# Nanobody variants against Drosophila glutathione S-transferase D1

The target is the C-terminal domain of glutathione S-transferase D1 from Drosophila melanogaster.

Target sequence: CPKKRAVINQRLYFDMGTLYQSFANYYYPQVFAKAPADPEAFKKIEAAFEFLNTFLEGQDYAAGDSLTVADIALVATVSTFEVAKFEISKYANVNRWYENAKKVTPGWEENWAGCLEFKKYF

Starting nanobody, numbered sequentially along the chain: EVQLVESGGGLVQPGGSLTLSCAASGSTLDGYALAWYRQAPGKKRELVAGILPHGPAKYMDSVKGRFTISRDNAKNSVYLQMNSLRAEDTAVYYCAATNLADLSKEYWGQGTLVTVSS

Folding the sequences together gives this model.
């Protein structure tokens, strides 16, 4: 379905260009360049989670009523925030979706353990 | 507490290749950001390559296309494959691990010397 495909593609662009980029812009300077935390970069993380929370309002999955590659990509990105102890629970729709996605996403246990062997079931 | 030990340094001719290894003990590397840094004589220590638990590697511009960082969680190790080596790559190379849940927890190896010379 072209409309479903368009939503999936939009969610994948959001994951790469907004959500993951907000993680990198905040954490990479601190970890690799030993820079102090940047509050403006942190505000962009919060904005990205607000967008994701809005996308998930009233629906079980990132692109609608079924699990898609958009959910798999977003779960991987959100798991990086969880490792860093970001307060995901502040965003009710994201928290509900993430806790469910962990149960239904193939290879989650390998992904959480930090193993790049996740998705070996695909 | 994580202990890191680098190996694989040595003397190599320009255009040659080396693989640096960094083995960790005391904890697994799963939640750590991993990096290789280098310091040439008289210069500041600089990031060469970095990798998070998930996501793409980051490289300094002068090594892109020549160096590859990788992690092997089963061997509790991080590697730096260095190809097309140049004289300016001569430095002591350090492995570092940073706990993403607590950025004040950072561990460093002792370093391994790489010399690129005819």
């Amino acid at each position: 379905c072209p409309k479903k495909r368009a939503v999936i593609n939009q969610r994948l662009y959001f994951d790469m260009g907004t959500l993951y980029q907000s993680f990198a812009n905040y954490y990479y300077p601190q970890v690799f360049a030993k820079a102090p935390a940047d509050p403006e970069a942190f505000k962009k993380i919060e904005a990205a989670f607000e967008f994701l929370n809005t996308f998930l309002e009233g629906q079980d999955y990132a692109a609608g009523d079924s699990l898609t590659v958009a959910d798999i990509a977003l779960v991987a990105t959100v798991s990086t925030f969880e490792v860093a102890k970001f307060e995901i629970s502040k965003y009710a729709n994201v928290n509900r979706w993430y806790e469910n996605a962990k149960k239904v996403t193939p290879g989650w246990e390998e992904n959480w353990a930090g193993c790049l062997e996740f998705k070996k079931y695909f | 507490e994580v202990q890191l030990v680098e190996s694989g340094g040595g003397l190599v001719q320009p255009g040659g290749s080396l693989t640096l290894s960094c083995a960790a003990s005391g904890s697994t590397l799963d939640g750590y950001a991993l990096a290789w840094y280098r310091q040439a004589p008289g210069k500041k220590r600089e990031l060469v390559a970095g990798i998070l638990p998930h996501g793409p590697a980051k490289y300094m511009d002068s090594v892109k296309g020549r160096f590859t960082i990788s992690r092997d969680n089963a061997k509790n190790s991080v590697y730096l494959q260095m190809n097309s080596l140049r004289a300016e790559d001569t430095a002591v190379y350090y492995c570092a691990a940073t706990n993403l849940a607590d950025l004040s927890k950072e561990y460093w190896g002792q370093g391994t010397l790489v010399t690129v010379s005819s």

All structures and changes in binding described here are computed predictions, with no laboratory measurement behind them.

## Leucine in place of Gly50, serine in place of Lys58

Both replacements are in the binder's CDR2, where Gly50 grazes target Phe32 and Lys58 lies against target Tyr28. The mutant ranks far worse than the starting design and has no reliable pose. Leucine may crowd Phe32, or serine may be too short to reach Tyr28.

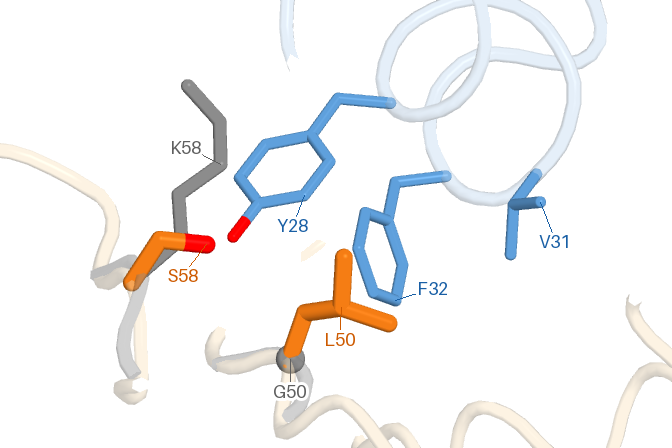
Leu50 and Ser58 overlaid on the earlier pose near target Tyr28, Val31 and Phe32, with old side chains gray, new ones orange and target residues blue. Throughout, dashed lines are the polar contacts of just the one model drawn; a bond that most other predictions lack is treated as absent in the text.

## Glycine in place of Leu103

This replacement removes a CDR3 side chain that rests on target Gln30. Predicted affinity decreases sharply, and the binder's placement becomes uncertain. Lost packing and a floppier loop are both plausible causes.

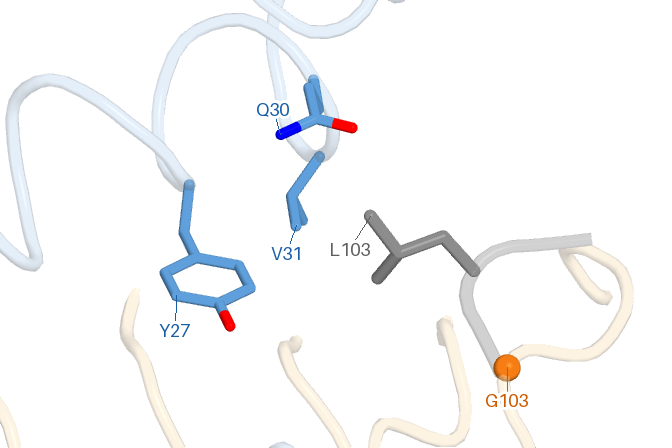
Gly103 overlaid near target Tyr27, Gln30 and Val31.

## Leucines in place of Asp30 and Ala33, valine in place of Gly50, tyrosine in place of Pro53

In CDR1, Asp30 meets target Ala113, and Ala33 meets target Val31 and Phe32. In CDR2, Gly50 and Pro53 brush target Phe32 and Leu116, respectively. The combination is predicted to be severely damaging, with no dependable complex. Added bulk at positions 33, 50 and 53 may hold the surfaces apart.

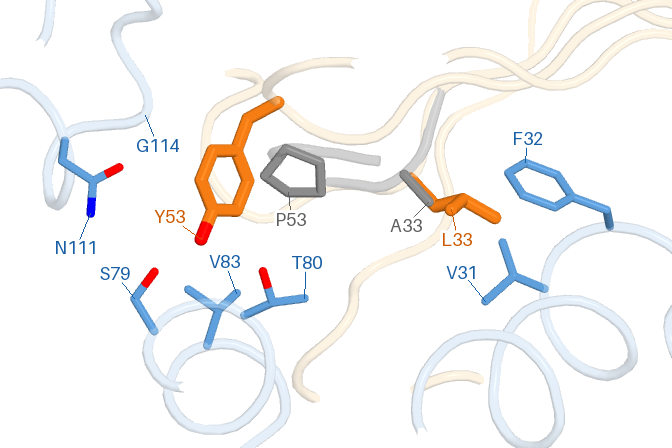
Tyr53 and Leu33 overlaid near target Val31, Phe32, Thr80 and Asn111.

## Tryptophan in place of Lys58

The CDR2 lysine lying against target Tyr28 becomes a large aromatic residue. This mutant ranks far worse and cannot be placed with confidence. Although aromatic rings can stack, the rigid indole probably fits poorly where a slender, flexible chain sits.

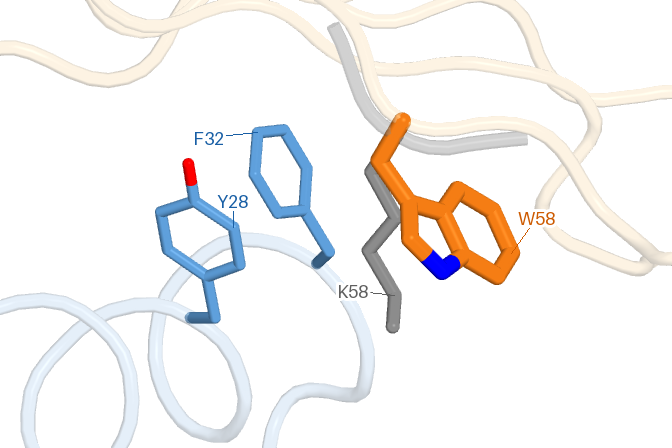
Trp58 overlaid near target Tyr28 and Phe32.

## Phenylalanine in place of Asp30, tyrosine in place of Leu52

Binder Asp30 touches target Ala113, while Leu52 of CDR2 nestles among target Phe23, Tyr28 and Phe32. Predicted affinity decreases greatly. No trustworthy pose emerges, but a stiff ring with a polar hydroxyl may suit that aromatic cluster poorly. The replacement at position 30 could also contribute.

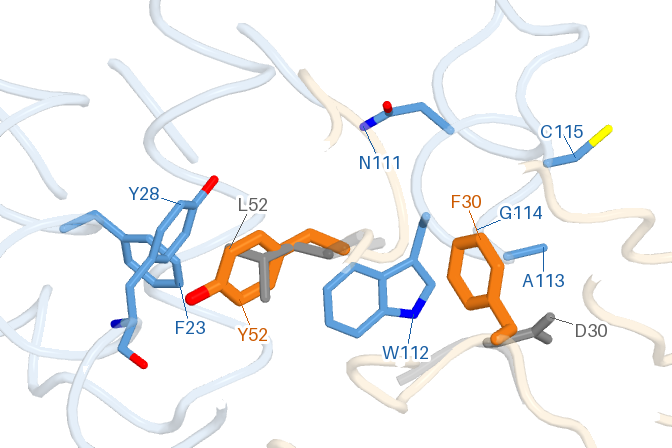
Tyr52 and Phe30 overlaid near target Phe23, Tyr28 and Ala113.

## Isoleucine in place of Leu34, histidine in place of Gly50, leucine in place of Gly55, arginine in place of Ala101

Binder Leu34 and Gly50 skim target Phe32, binder Gly55 skims target Tyr20, and Ala101 of CDR3 sits against target Lys85. The mutant ranks worse, and its contacts are unresolved. Arginine may repel Lys85, and either glycine site may lack room for a side chain.

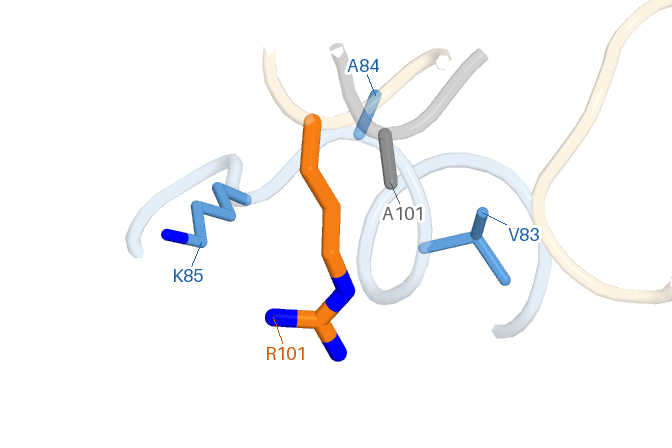
Arg101 with target Val83, Ala84 and Lys85.

## Valines in place of Gly50 and Ala101, methionine in place of Leu52, glycine in place of Pro53

Binder Leu52 contacts the target's aromatic cluster, and binder Ala101 meets target Lys85. Gly50 and Pro53 only just reach target Phe32 and Leu116. Together the replacements are predicted to be very damaging, leaving no credible pose. Crowding at position 50 or a looser CDR2 without proline could be responsible, though no replacement is isolated.

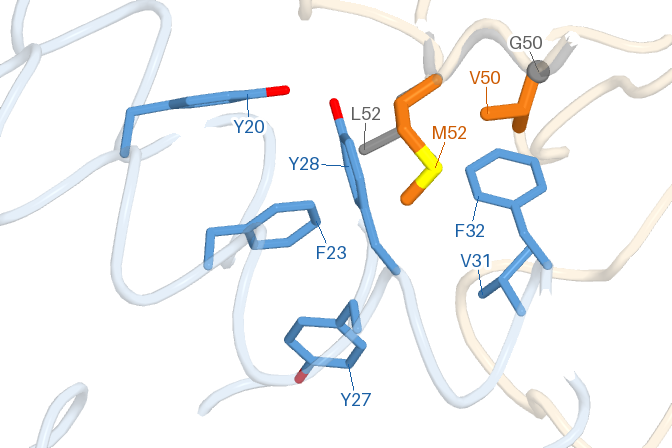
Met52 and Val50 overlaid near target Phe23, Tyr28 and Phe32.

## Asparagine in place of Gly31, valine in place of Leu100

Gly31 of CDR1 lightly touches target Val83, and Leu100 of CDR3 covers target Val83 and Ala84. The pair ranks far worse, with no settled binding mode. Valine may fall short of this nonpolar patch, or asparagine may intrude beside it.

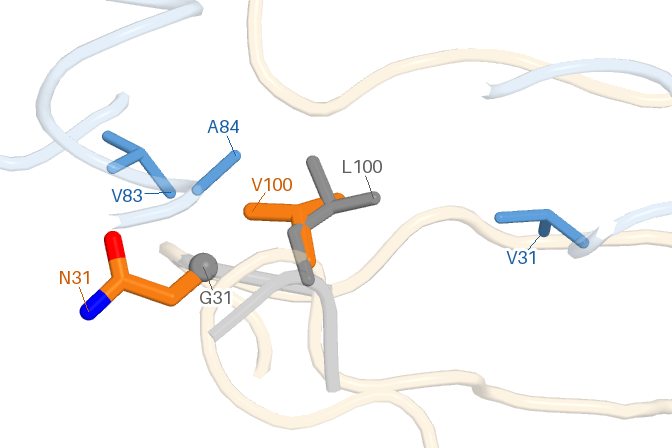
Val100 and Asn31 overlaid near target Val31, Val83 and Ala84.

## Alanine in place of Thr98, tryptophan in place of Leu100

Within CDR3, Thr98 leans on target Val31, and Leu100 on target Val83 and Ala84. A large decrease in predicted affinity follows, and the pose is unreliable. Alanine may give up useful packing, while tryptophan may overfill the leucine's site.

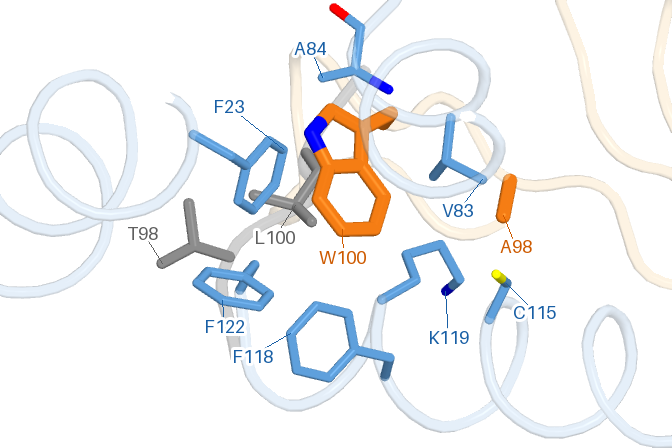
The Trp100 and Ala98 replacements with target Phe23, Val83, Ala84 and Phe118.

## Glutamate in place of Lys58

This replacement reverses the charge of the CDR2 residue beside target Tyr28. Predicted affinity increases, and the mutant becomes the running best. Glu58 still lies against Tyr28. Elsewhere, binder His54 gains packing against target Ser79, and binder Thr98 gains a hydrogen bond to target Lys34. Glutamate seems to keep the flexible reach of lysine while letting the binder seat better, although no new salt bridge explains the charge preference.

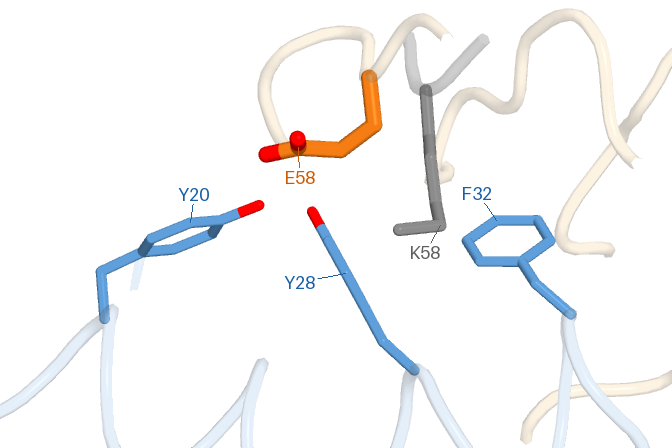
Glu58 with target Tyr20, Tyr28 and Phe32.

## Arginine in place of Gly31

In the running best, which now carries Glu58, Gly31 makes glancing contact with target Val83 and Phe118. The mutant ranks worse. Arg31 settles against Val83, and the backbone of binder Pro56 gains a hydrogen bond to target Tyr28. However, binder Leu100 loses its packing with target Phe23, as does binder Glu106 with target Lys34. Accommodating arginine may shift the binder at the expense of CDR3.

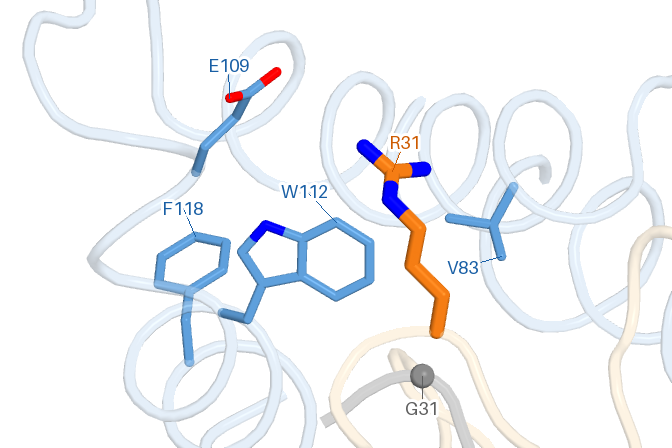
Arg31 with target Val83, Glu109, Trp112 and Phe118.

## Valine in place of Leu34, lysine in place of Glu58, serine in place of Asn99, methionine in place of Glu106

Binder Leu34 grazes target Phe32, while binder Glu58 and Asn99 rest on target Tyr28 and Phe118. Glu106 of CDR3 lies along target Lys34 and forms a salt bridge with it. This set is predicted to be highly damaging and gives no convincing pose. It undoes the favorable replacement at position 58 and removes the charge that pairs with Lys34, both likely costs.

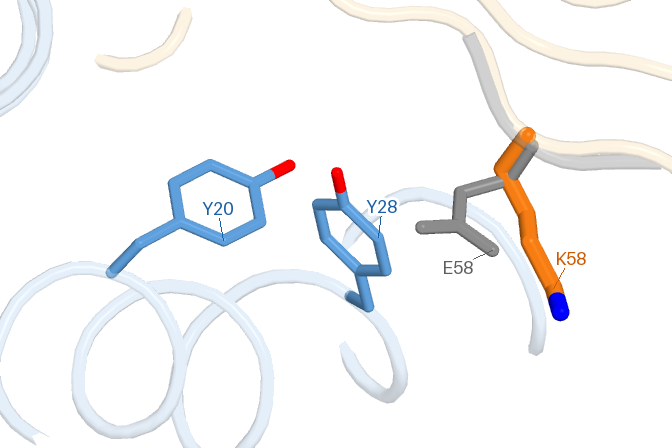
Lys58 overlaid near target Tyr20 and Tyr28.

## Tyrosine in place of Asn99

Asn99 of CDR3 contacts target Phe118. The replacement is predicted to be tolerated, ranking about the same, and is not carried forward. Tyr99 makes no consistent target contact. Binder His54 picks up target Trp112, while binder Leu100 loses target Phe23. The contact from position 99 therefore appears dispensable.

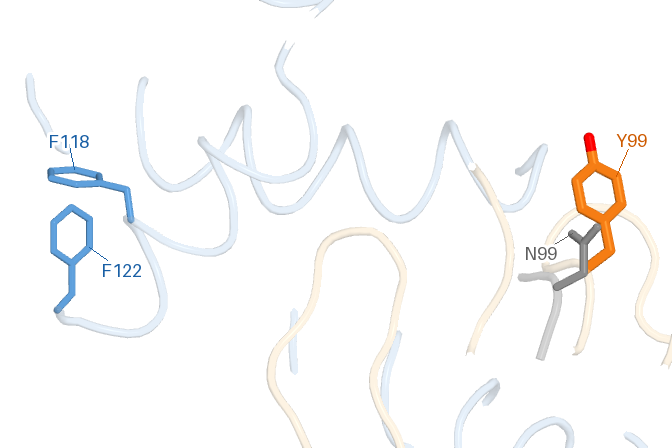
Tyr99 with target Phe118 and Phe122.

## Phenylalanines in place of Asp30 and Leu100, arginine in place of Ile51, glycine in place of Glu58

In the running best, Asp30 touches target Gly114, Ile51 brushes target Phe32, and Glu58 meets target Tyr28. Binder Leu100 spans target Phe23, Val83 and Ala84. Predicted affinity decreases steeply, and the complex is ill defined. Glycine cannot supply side-chain packing at position 58, and a ring may be too bulky at 100, but the four effects cannot be separated.

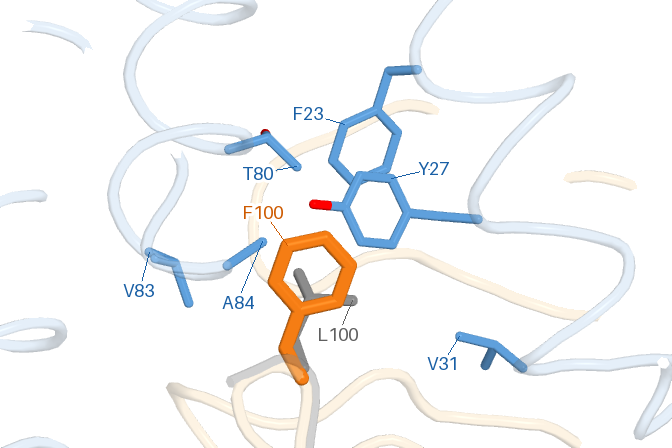
Phe100 overlaid near target Phe23, Val83 and Ala84.

## Isoleucine in place of Gly31, tyrosine in place of Leu52

Binder Gly31 skims target Val83 and Phe118, and binder Leu52 sits among target Phe23, Tyr28 and Phe32. The mutant ranks far worse, without a reliable pose. Both mutants containing Tyr52 fare badly, as does every mutant with a side chain at position 31, so either replacement could be causing crowding.

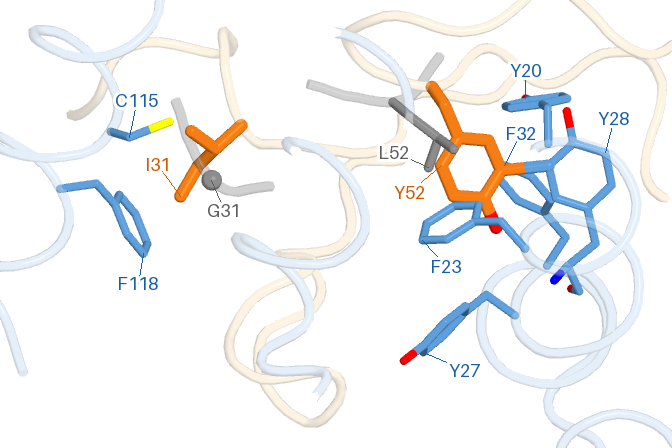
Tyr52 and Ile31 with target Phe23, Tyr28, Phe32 and Phe118.

## Phenylalanine in place of Tyr32

This replacement removes the hydroxyl from a CDR1 ring that rests on target Phe118. Predicted affinity is essentially unchanged, and the running best keeps tyrosine. The new phenylalanine has no lasting target contact, and binder Leu100 loses target Phe23. Neither the hydroxyl nor these contacts seem to contribute much.

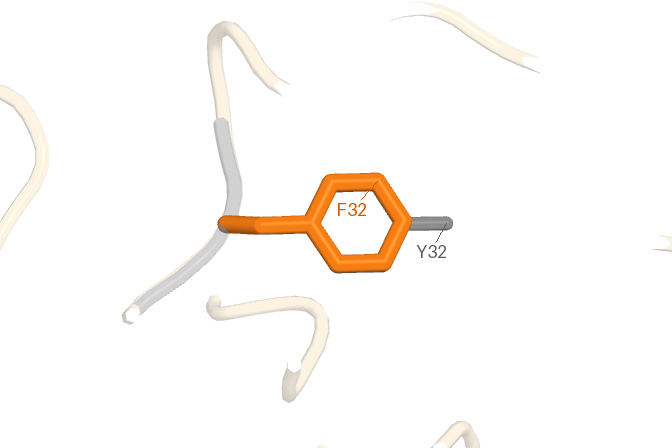
Phenylalanine in place of binder Tyr32, with the old binder overlaid on the new pose.

## Methionine in place of Leu52, threonine in place of His54

In CDR2, Leu52 touches target Phe23, Tyr28 and Phe32, while His54 packs and hydrogen-bonds with target Ser79 and Asn111. The pair is predicted to be advantageous and joins Glu58 in the running best.

Met52 keeps the aromatic contacts and also reaches target Val31. Thr54 hydrogen-bonds to target Thr80 and, through its backbone, to target Tyr20, while binder Leu100 loses target Phe23. Flexible methionine may mold to the cluster better than leucine, but the new hydrogen bonds could equally explain the gain. The earlier poor result with Met52 probably reflects the different residues around it.

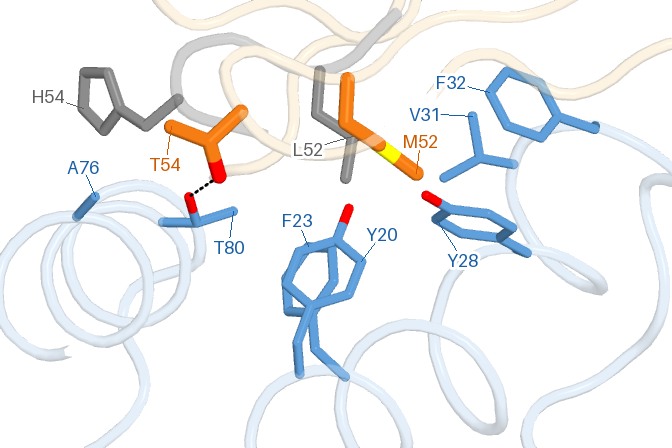
Met52 and Thr54 with target Tyr20, Phe23, Tyr28, Val31, Phe32 and Thr80.

## Arginine in place of Thr98, serine in place of Ala101

In CDR3, Thr98 touches target Val31 and hydrogen-bonds to target Lys34, and Ala101 rests on target Lys85. Predicted affinity decreases. Arg98 keeps the Val31 contact and bonds to the backbone of target Gln30 and Val31, while Ser101 still meets Lys85. The hydrogen bond to Lys34 is gone, and a positive charge near that lysine may outweigh the new bonds. A cost from serine cannot be excluded.

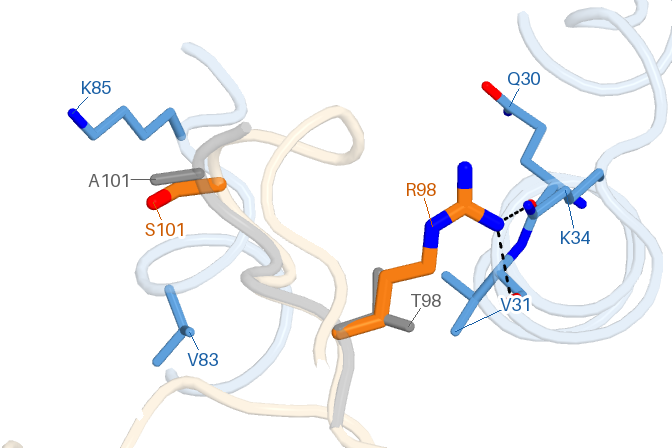
Arg98 and Ser101 with target Gln30, Val31, Lys34 and Lys85, the old binder overlaid on the new pose.

## Histidine in place of Thr54, serine in place of Pro56, leucine in place of Asn99, aspartate in place of Glu106

In CDR2, Thr54 hydrogen-bonds to target Tyr20 and Thr80, and Pro56 grazes target Tyr20 and Tyr28. In CDR3, Asn99 now has no consistent partner, while Glu106 packs and forms a salt bridge with target Lys34. The mutant ranks better and becomes the running best.

His54 and Ser56 both hydrogen-bond to target Tyr20, and the histidine also lies against target Tyr20, Phe23 and Thr80. Leu99 makes no steady contact. Asp106 keeps the salt bridge, and binder framework residue Trp108 now rests against Lys34. Fuller engagement of Tyr20 and Lys34 plausibly explains the gain, though no single replacement can be credited.

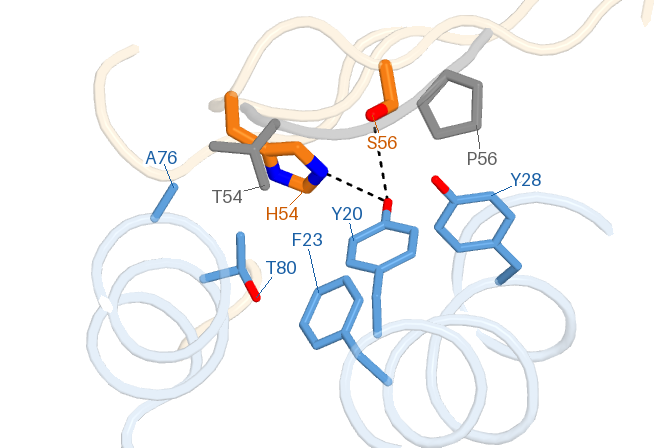
His54 and Ser56 with target Tyr20, Phe23, Tyr28 and Thr80.

## The design with Met52, Ser56, Glu58, Leu99 and Asp106

This last mutant is the best overall, ranking far better than the start with a confidently predicted interface. It carries five replacements, since position 54 is histidine again.

Final sequence: EVQLVESGGGLVQPGGSLTLSCAASGSTLDGYALAWYRQAPGKKRELVAGIMPHGSAEYMDSVKGRFTISRDNAKNSVYLQMNSLRAEDTAVYYCAATLLADLSKDYWGQGTLVTVSS

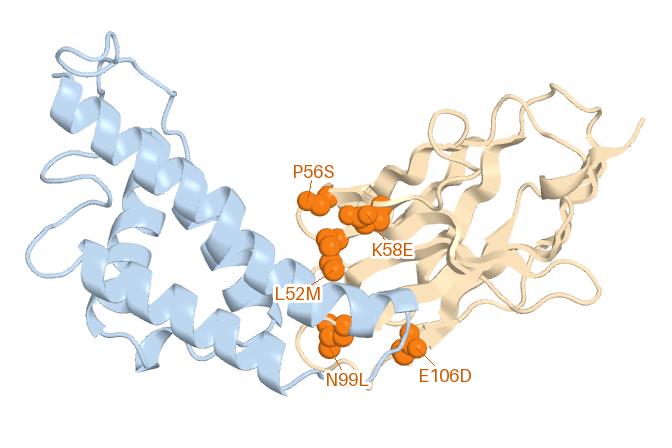
The whole final complex, with the target pale blue, the binder pale orange and side chains that differ from the start as orange spheres.

## What the predictions favor

The predictions favor nonpolar coverage of target Tyr28, Val31 and Phe32. Binder Met52 spans this patch, while binder Ala35 and Leu47 flank Phe32 and binder Tyr37 hydrogen-bonds to its backbone, although those last three are never varied. At binder position 58, against target Tyr28, glutamate ranks above lysine, and tryptophan far below it.

Around this patch, the favored design offers polar partners: His54 and Ser56 for target Tyr20, and Thr98 and an acidic residue at 106 for target Lys34, backed by binder Trp108. In CDR3, it keeps Leu103 against target Gln30, Leu100 over target Val83 and Ala84, and a small Ala101 beside target Lys85. Binder position 99 is permissive, and position 32 accepts tyrosine or phenylalanine.

The clearest binder replacements to avoid are tryptophan at 58, glycine at 103 and arginine at 31, each predicted to be damaging alone. Side chains at 50, tyrosine at 52, arginine at 98 or 101, and valine or aromatic rings at 100 also look unfavorable, though that evidence comes only from combined replacements.